Designing a minibinder against a flavodoxin-like domain-containing protein

Target sequence: MSNLEIIIGSQMGSAEYVAEQLAEDLESRSVSCNLHEQPDLSECTGDTWLIVTSTYGAGDYPENLLPFISQLQAKSDMSHIKFAVVGIGDSSYDTYNYAAINGAKLLTDKGAKPLLPTLTIDVLDEALPEDTALEWLPELSEILKAS

Starting binder sequence: NEEEEDEEVDNEKFRDKLLELLDKKKKRFVKKREDRGKERFAEITAERKEEMKEELEKVEFKSLKEYRKYLDIVKNAV

The two are predicted to dock like this:
Amino acid sequence: MSNLEIIIGSQMGSAEYVAEQLAEDLESRSVSCNLHEQPDLSECTGDTWLIVTSTYGAGDYPENLLPFISQLQAKSDMSHIKFAVVGIGDSSYDTYNYAAINGAKLLTDKGAKPLLPTLTIDVLDEALPEDTALEWLPELSEILKAS
Amino acid sequence: NEEEEDEEVDNEKFRDKLLELLDKKKKRFVKKREDRGKERFAEITAERKEEMKEELEKVEFKSLKEYRKYLDIVKNAV
């Protein structure tokens, strides 16, 4: 398996921290990860992606993720990509986790294959987002080992 | 309406309010983790807050509608 490309969309650091925690756990299980804090599509050379993103403003992608999204929008075919998405948002807003949802849709519209349903994490939950993500991660790890 | 909102624009006060909300949000996130002892999260959040502060200091608001847009940006930021 090629390296897992972890693509981060983060404004206040929650998605960045979650991605670091997930990468640390995956590396401990012999899954090599590349973390992309300023994602550039040309640098995401592996075929398996994990997108970890918060939602910005009125449902927009975080600013650091916008160049990557623009590059994706210009692509006609992403059918070689397998991916999972972790979204971090605030359920008090109508646009709860729109970046994660819209990012997954963009990829599937271009033929990419989701490995799991998009995980949506609510910052209003008592559990910390990184703990919720780490609890979910074994599902992804099993799929990555089988591929 | 942008025309109506232009009459009340005060860039310095708007920036100050946004920065105040950003600081309160950072403090809440860090405080939630104080019982869990996660220093790395605090480092990341401080860096991201400083970056967002620098961007907000450059904003020239043209209307109250634009200011309200930034309020949503800061409140929804995680």
């Amino acid at each position: 398996m090629s390296n897992l490309e972890i693509i981060i969309g983060s404004q206040m650091g929650s998605a960045e921290y979650v991605a670091e925690q997930l990468a640390e756990d995956l590396e401990s299980r012999s899954v090599s990860c590349n973390l992309h804090e300023q994602p550039d599509l040309s640098e995401c050379t592996g075929d398996t992606w994990l997108i970890v993103t918060s939602t910005y403003g009125a449902g927009d992608y975080p600013e650091n993720l916008l160049p990557f999204i623009s590059q994706l929008q210009a692509k006609s075919d992403m059918s070689h990509i397998k991916f999972a998405v972790v979204g971090i948002g605030d359920s008090s807003y109508d646009t709860y986790n729109y970046a994660a949802i819209n990012g997954a849709k963009l990829l599937t519209d271009k033929g990419a294959k989701p490995l799991l349903p998009t995980l949506t994490i609510d910052v209003l939950d008592e559990a910390l987002p990184e703990d919720t993500a780490l609890e979910w991660l074994p599902e992804l790890s099993e799929i990555l080992k089988a591929s | 309406n942008e025309e109506e909102e232009d009459e009340e624009v005060d860039n310095e006060k708007f920036r100050d309010k946004l920065l105040e909300l950003l600081d309160k949000k950072k403090k809440r996130f860090v405080k939630k983790r104080e019982d869990r002892g996660k220093e790395r999260f605090a480092e990341i959040t401080a860096e991201r807050k400083e970056e967002m502060k620098e961007e907000l200091e450059k904003v020239e608001f043209k209307s109250l509608k634009e200011y309200r847009k930034y309020l949503d940006i800061v409140k929804n930021a995680v």

Every structure and binding outcome described here is computed, and none has been measured.

1. The first design swaps binder residue F29->L, and its predicted binding is much stronger than that of the starting sequence. In helix 1, F29 has no stable contact with the target, whereas L29 rests against target M12. The smaller, more flexible leucine probably fits this methionine better than a rigid ring does. Binder K26 also reaches M12, although binder V78 loses its hydrogen bonds to target S14 and its contact with I88. This design becomes the template, the best so far and the base for further swaps.

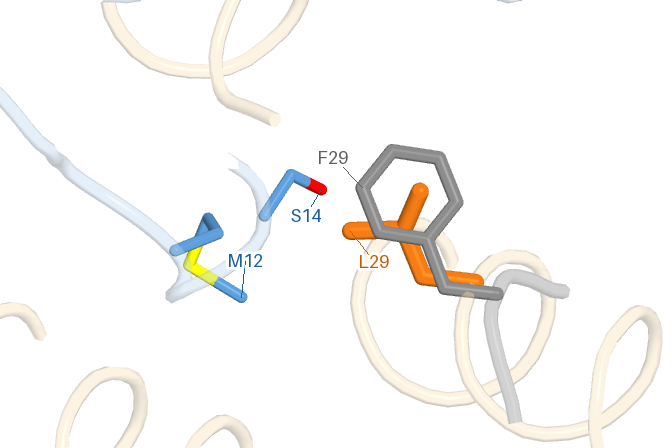
F29->L near target M12 and S14, with the old side chain in gray, the new one in orange and target residues in blue. Each close-up shows one of several predicted models, with close polar atoms joined by dashes; the text counts only contacts that most of the models share.

2. With R33->I, F41->Q, I44->F and D72->I in place, the binder is predicted to fall far short of the template. It has no reliable pose, so only the old contacts can guide us. Binder R33 forms a salt bridge with target E130, F41 and I44 both lie against target Y17, and D72 grazes target G57. Losing a charge pair while reshaping the cover over Y17 may be too much.

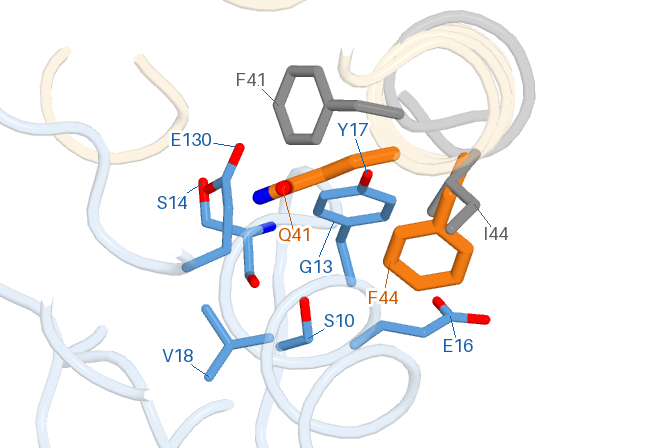
I44->F and F41->Q near target G13, S14, E16 and Y17, with the variant laid onto the earlier pose.

3. Carrying R36->I, I44->H, K49->D and K75->L, the binder forms a much weaker predicted interaction than the template. Its position on the target is uncertain. Isoleucine cannot keep binder R36's salt bridge to target D131, and histidine brings polarity to where I44 meets target G13, E16 and Y17. Binder K49 and K75 only brush target M12 and Y93, respectively, but no swap can be singled out.

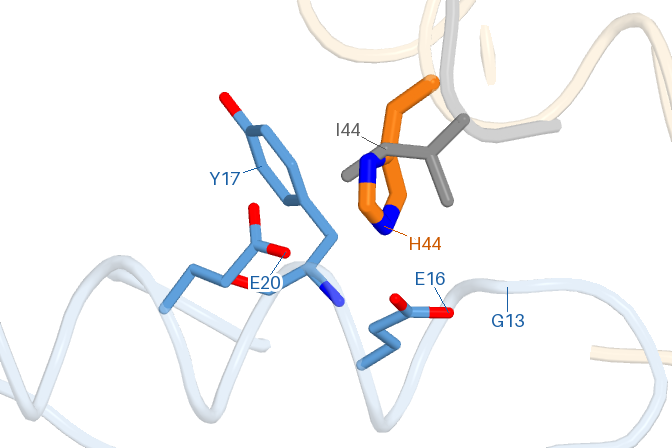
I44->H near target G13, E16, Y17 and E20.

4. Next come L22->A, K25->Y, F41->L and I73->V, and modelled binding is far weaker than the template's. No dependable pose emerges. Three swaps shrink hydrophobic binder residues: L22 on target M12, F41 on S14 and Y17, and I73 on Y56 and G57. Smaller side chains could leave gaps at each site, while tyrosine adds bulk where binder K25 skims M12.

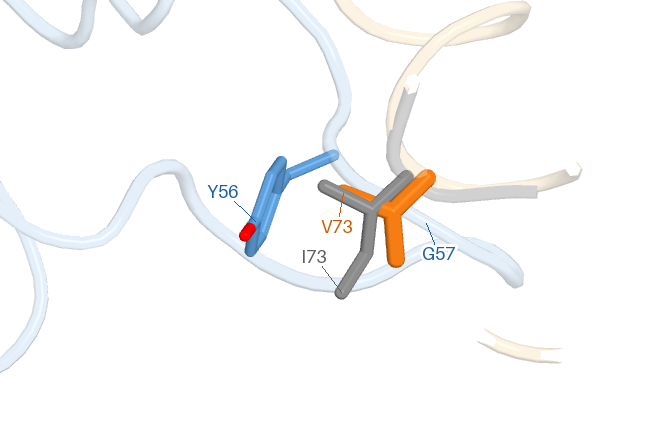
I73->V near target Y56 and G57.

5. With L22->Y, I44->T, K49->R and V78->L, the binder is expected to do much worse than the template. It cannot be placed with confidence. The binder's last residue, V78, normally sits among target S14 and V123 with its backbone hydrogen-bonded to that of M12, and leucine may crowd this spot. A ring at binder position 22, beside M12, or a small polar residue at 44, beside Y17, could also be responsible.

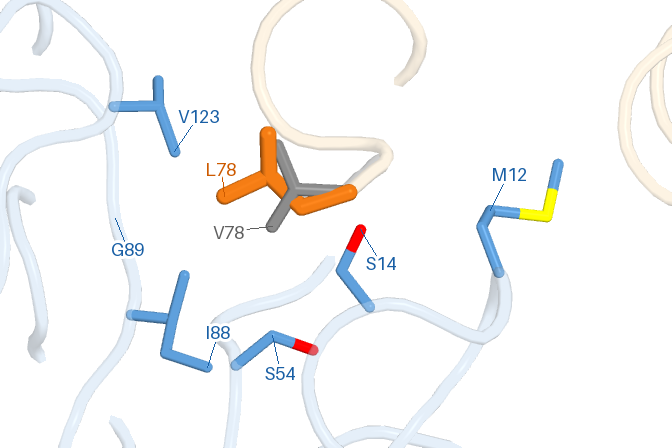
V78->L near target M12, S14, I88 and V123.

6. Carrying V30->T, K32->R, R33->Y and T45->V, the binder makes a stronger predicted interaction than the template. Binder R32 keeps the lysine's hydrogen bonds to the backbone of target V123 and D125 and adds E126, as suits a guanidinium group with several donors. Y33 stays on target L128 and trades the salt bridge with E130 for a hydrogen bond and close packing. V45 gives up threonine's hydrogen bond to the target M12 backbone, and position 30 makes no steady contact either way. The gain belongs to the group, and all four swaps enter the template.

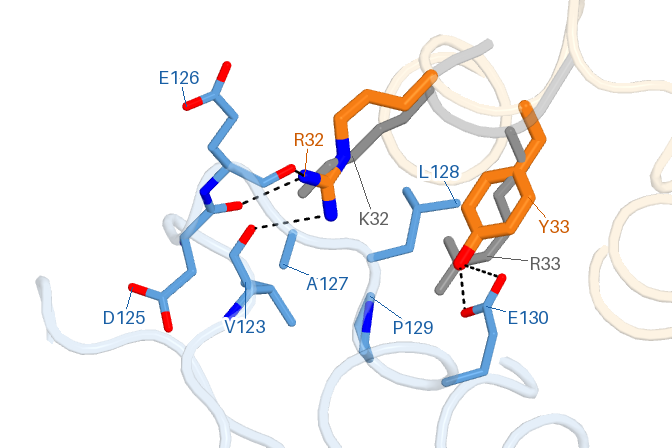
K32->R and R33->Y near target V123, D125, E126, L128 and E130.

7. The single swap K75->R gives weaker computed binding than the template. Both side chains, in binder helix 3, only graze target Y93, and binder N76 picks up packing against target G57. These contacts do not explain the decline. The template keeps K75.

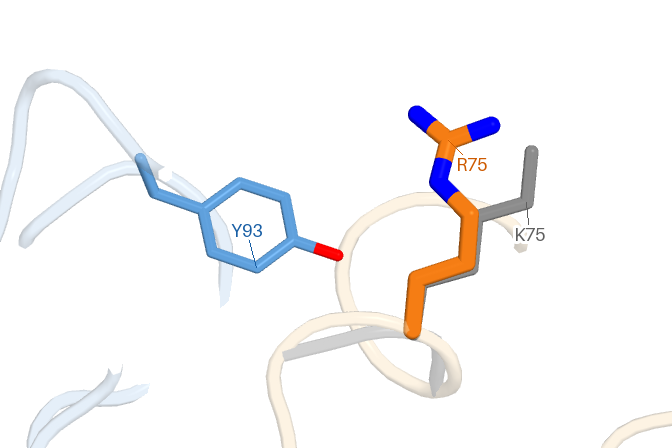
K75->R near target Y93.

8. With I44->L alone, the binder is predicted to underperform the template. In helix 2, leucine still meets target E16 and Y17 but no longer G13. Nearby, binder M52 loses target M12, while R48 gains Q11. Moving the side chain's branch point may loosen the local fit in this setting, and the swap is set aside.

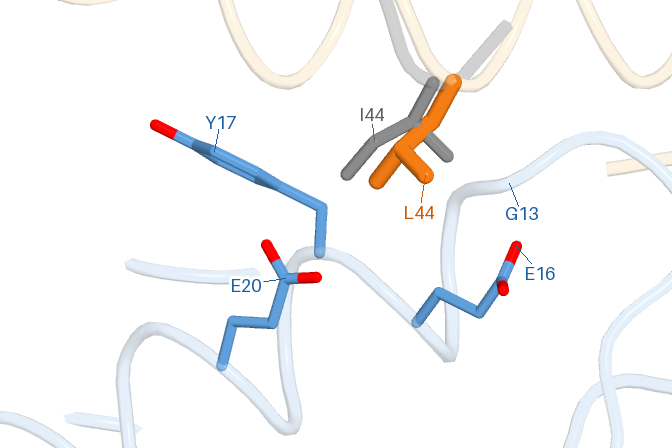
I44->L near target G13, E16, Y17 and E20.

9. Carrying L29->F, Y33->M, R40->N and A77->Q, the binder has a far weaker modelled interaction than the template. No pose is trustworthy. The swaps undo the helpful change of design 1, remove the hydroxyl that bonds to target E130, and remove binder R40's salt bridge to target E20. Glutamine also needs more room than binder A77 takes beside target Q11 and M12. Any of these could contribute.

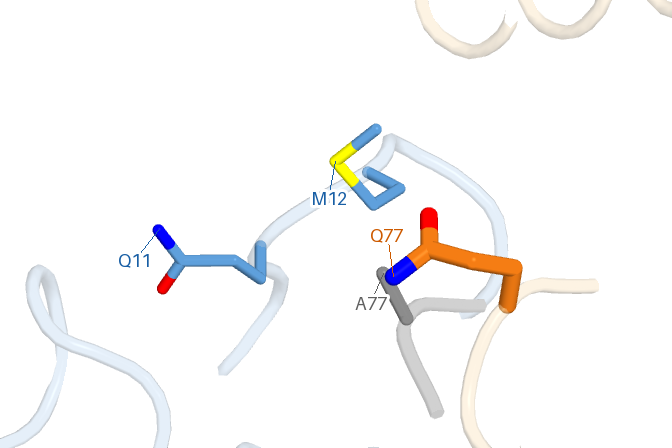
A77->Q near target Q11 and M12.

10. Here the swaps are K25->Y, F41->N, K75->L and N76->K, and predicted binding is much weaker than the template's. The binding geometry is unresolved. Binder N76 normally hydrogen-bonds to target Y93 and the backbone of G57, a job its short amide may do better than a long lysine. The design also takes binder F41's ring away from target Y17, so the cause remains open.

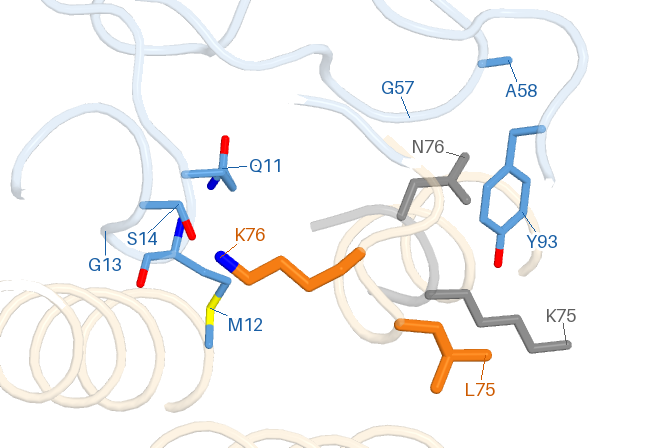
N76->K and K75->L near target G57, A58 and Y93, with the variant laid onto the earlier pose.

11. With V78->E as its only swap, the binder is predicted to fare far worse than the template. It finds no convincing pose. Binder V78 nestles against target S14, I88 and V123, and glutamate would push a longer, charged side chain into this largely hydrophobic site. Together with design 5, this suggests a preference for a compact nonpolar residue.

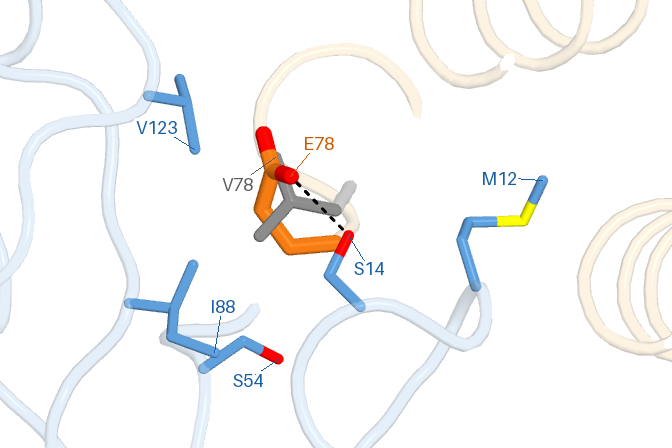
V78->E near target M12, S14, I88 and V123.

12. Carrying K26->E, R36->K and I44->L, the binder forms a stronger computed interaction than the template. E26 drops lysine's faint contact with target M12, K36 touches target L128 more lightly than arginine does, and L44 again misses target G13. The gains lie elsewhere: binder K38 reaches target L128 and forms a salt bridge with D131, and F41 reaches target S14. Since I44->L alone does worse on the same template, the benefit presumably depends on one or both of its companions. All three swaps are carried forward.

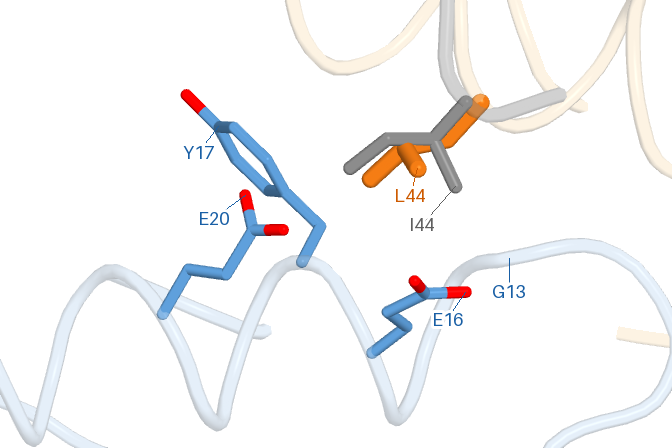
I44->L beside target G13, E16, Y17 and E20.

13. The design with F41->Y, R48->I, E55->M and A77->G has much weaker predicted binding than the template. Its pose is unreliable. Replacing binder E55 removes a like charge near target E63, which should be welcome. That may be outweighed by losing binder R48's salt bridge to target E16, losing A77's methyl group beside target M12, or adding a hydroxyl where F41 meets target S14 and Y17.

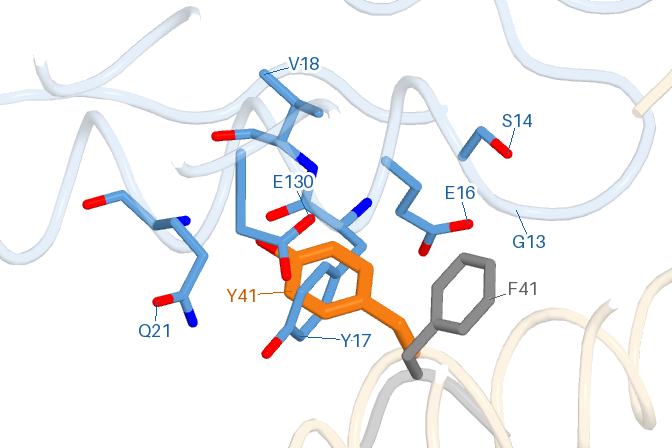
F41->Y near target S14, E16 and Y17, with the variant laid onto the earlier pose.

14. With L29->F, L44->E and K75->Q, the binder is expected to trail the template by a wide margin. F29 again fails to engage target M12. E44 loses target E16 and Y17, plausibly repelled by the acidic surface, and Q75 stays on target Y93 but loses the hydrogen bond. Binder L22 also leaves M12, and K38 leaves target L128 and D131. New contacts, including a salt bridge from binder K25 to target D90, apparently do not compensate.

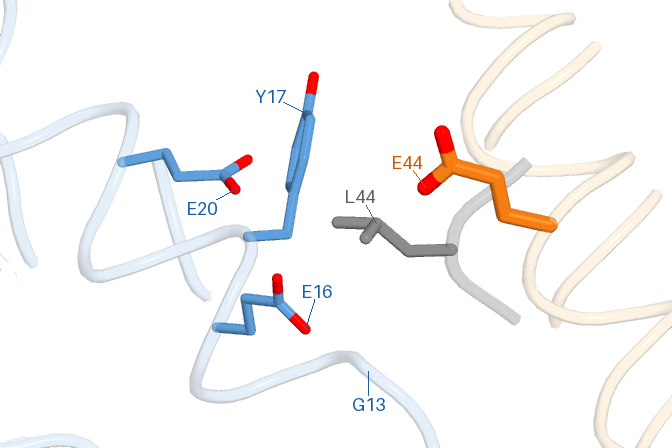
L44->E near target G13, E16, Y17 and E20.

15. Carrying E7->K, R32->K and K75->R, the binder forms a predicted interaction that roughly matches the template's. Binder K32 still hydrogen-bonds to the backbone of target V123 and D125, with A127 replacing E126. R75 keeps the same contacts with target Y93, and position 7 has no stable contact before or after. Lysine thus seems workable at 32, at least in this combination. The template is unchanged.

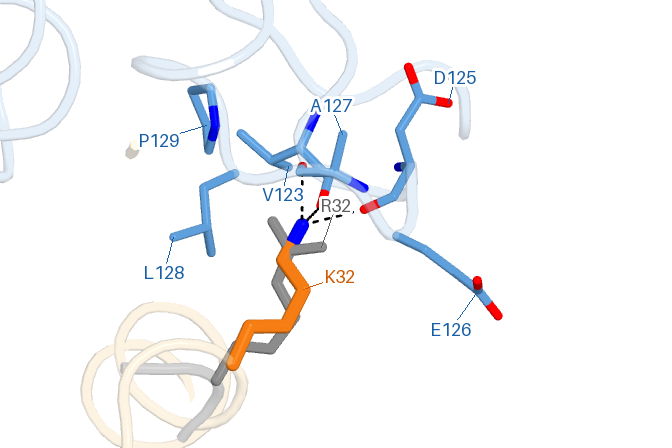
R32->K near target V123, D125, E126, A127 and L128.

16. For R32->Q alone, modelled binding is weaker than the template's. Binder Q32 keeps target L128 and the hydrogen bond to the E126 backbone, but loses those to V123 and D125. Arginine and lysine both make these bonds, which suggests that this acidic target loop favors a long, positively charged donor.

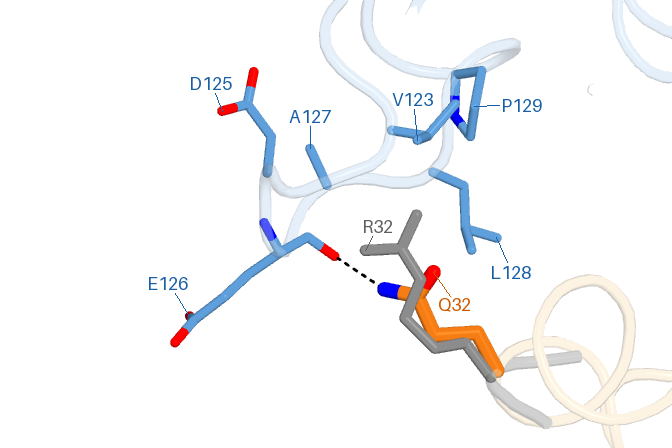
R32->Q near target V123, D125, E126 and L128.

17. With K17->L, K38->Y and L44->I, the binder is predicted to perform far below the template. Binder K38 loses target L128 and its salt bridges to E130 and D131, and the tyrosine replacing it only brushes target Y17. I44 regains target G13, binder M52 loses target M12, and binder position 17 makes no steady contact either way. The lost charge pairs are a likely cause, though this is not tested separately.

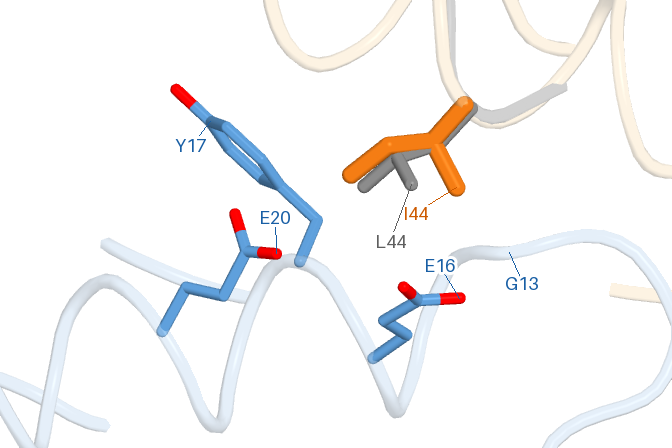
L44->I near target G13, E16, Y17 and E20.

18. Carrying Y33->K, K38->Y and F41->V, the binder has a much weaker expected interaction than the template. Neither K33 nor Y38 holds the target, and V41 keeps target Y17 but loses S14. Binder R32 exchanges its hydrogen bonds to the target backbone for a salt bridge with E130. Despite new contacts from binder V45 and V78 to target M12 and Q11, respectively, the grip around target L128 appears to unravel.

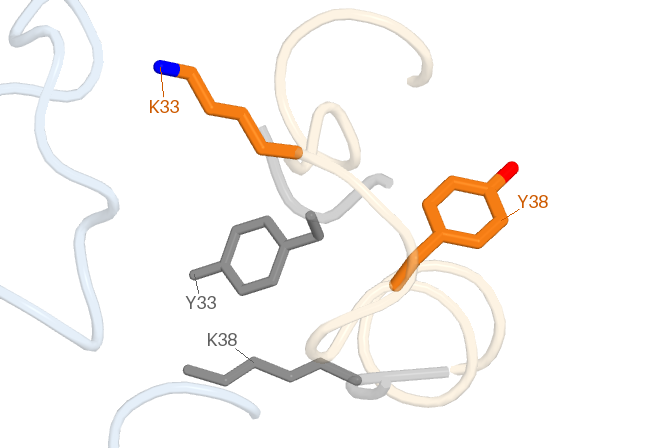
Y33->K and K38->Y, with the old binder laid onto the new pose and no target residue close enough to be drawn.

19. The R48->L variant has far weaker predicted binding than the template. It yields no credible pose. Binder R48 lies along target M12 and forms a salt bridge with E16. Leucine could offer nonpolar contact but cannot pair with the acid, so arginine's charge and reach probably matter here, as design 13 also allows.

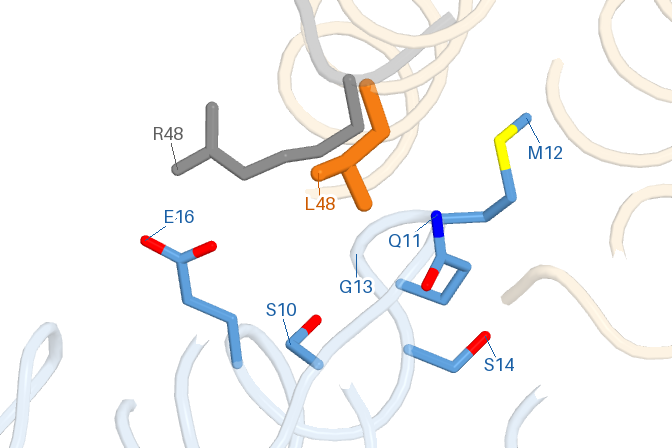
R48->L near target Q11, M12 and E16, with the variant laid onto the earlier pose.

The best overall is design 12, which carries K26->E, F29->L, V30->T, K32->R, R33->Y, R36->K, I44->L and T45->V. It has a confidently modelled interface and is predicted to bind far better than the starting sequence.

Final binder sequence: NEEEEDEEVDNEKFRDKLLELLDKKEKRLTKRYEDKGKERFAELVAERKEEMKEELEKVEFKSLKEYRKYLDIVKNAV

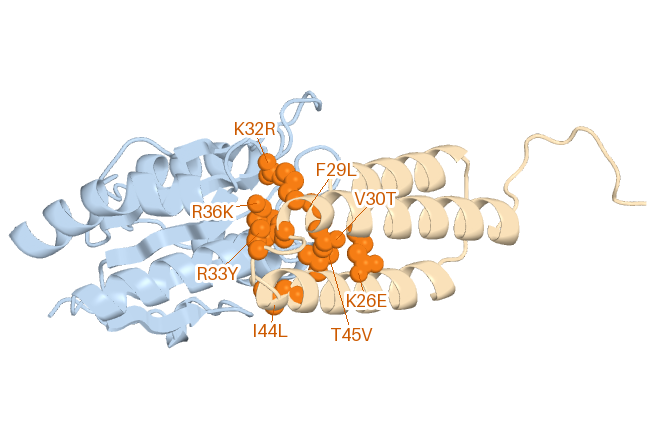
The final complex, with the target in pale blue, the binder in pale orange and side chains that differ from the start as orange spheres.

The predictions favor a binder that surrounds target M12 with nonpolar side chains: L29 above all, along with L22, M52 and A77. They also favor positive charges facing the target's acids, with binder R48 at E16, R40 at E20 and K38 at E130 and D131. Binder position 32 suits arginine or lysine, which can hydrogen-bond to the target backbone around V123 and D125, and Y33 fits against target L128 and E130.

Target Y17 is covered by binder F41 and a branched aliphatic residue at 44, where the choice between leucine and isoleucine seems to depend on context. At the binder's end, I73, K75 and N76 meet target Y56, G57 and Y93, and compact V78 fills the site by target I88 and V123.

Single swaps argue most directly against phenylalanine at binder position 29, glutamate at 78, leucine at 48, glutamine at 32 and, in one setting, arginine at 75. With less certainty, because they occur only in groups, the predictions also discourage replacing F41, removing the charge at 38 or placing a polar residue at 44.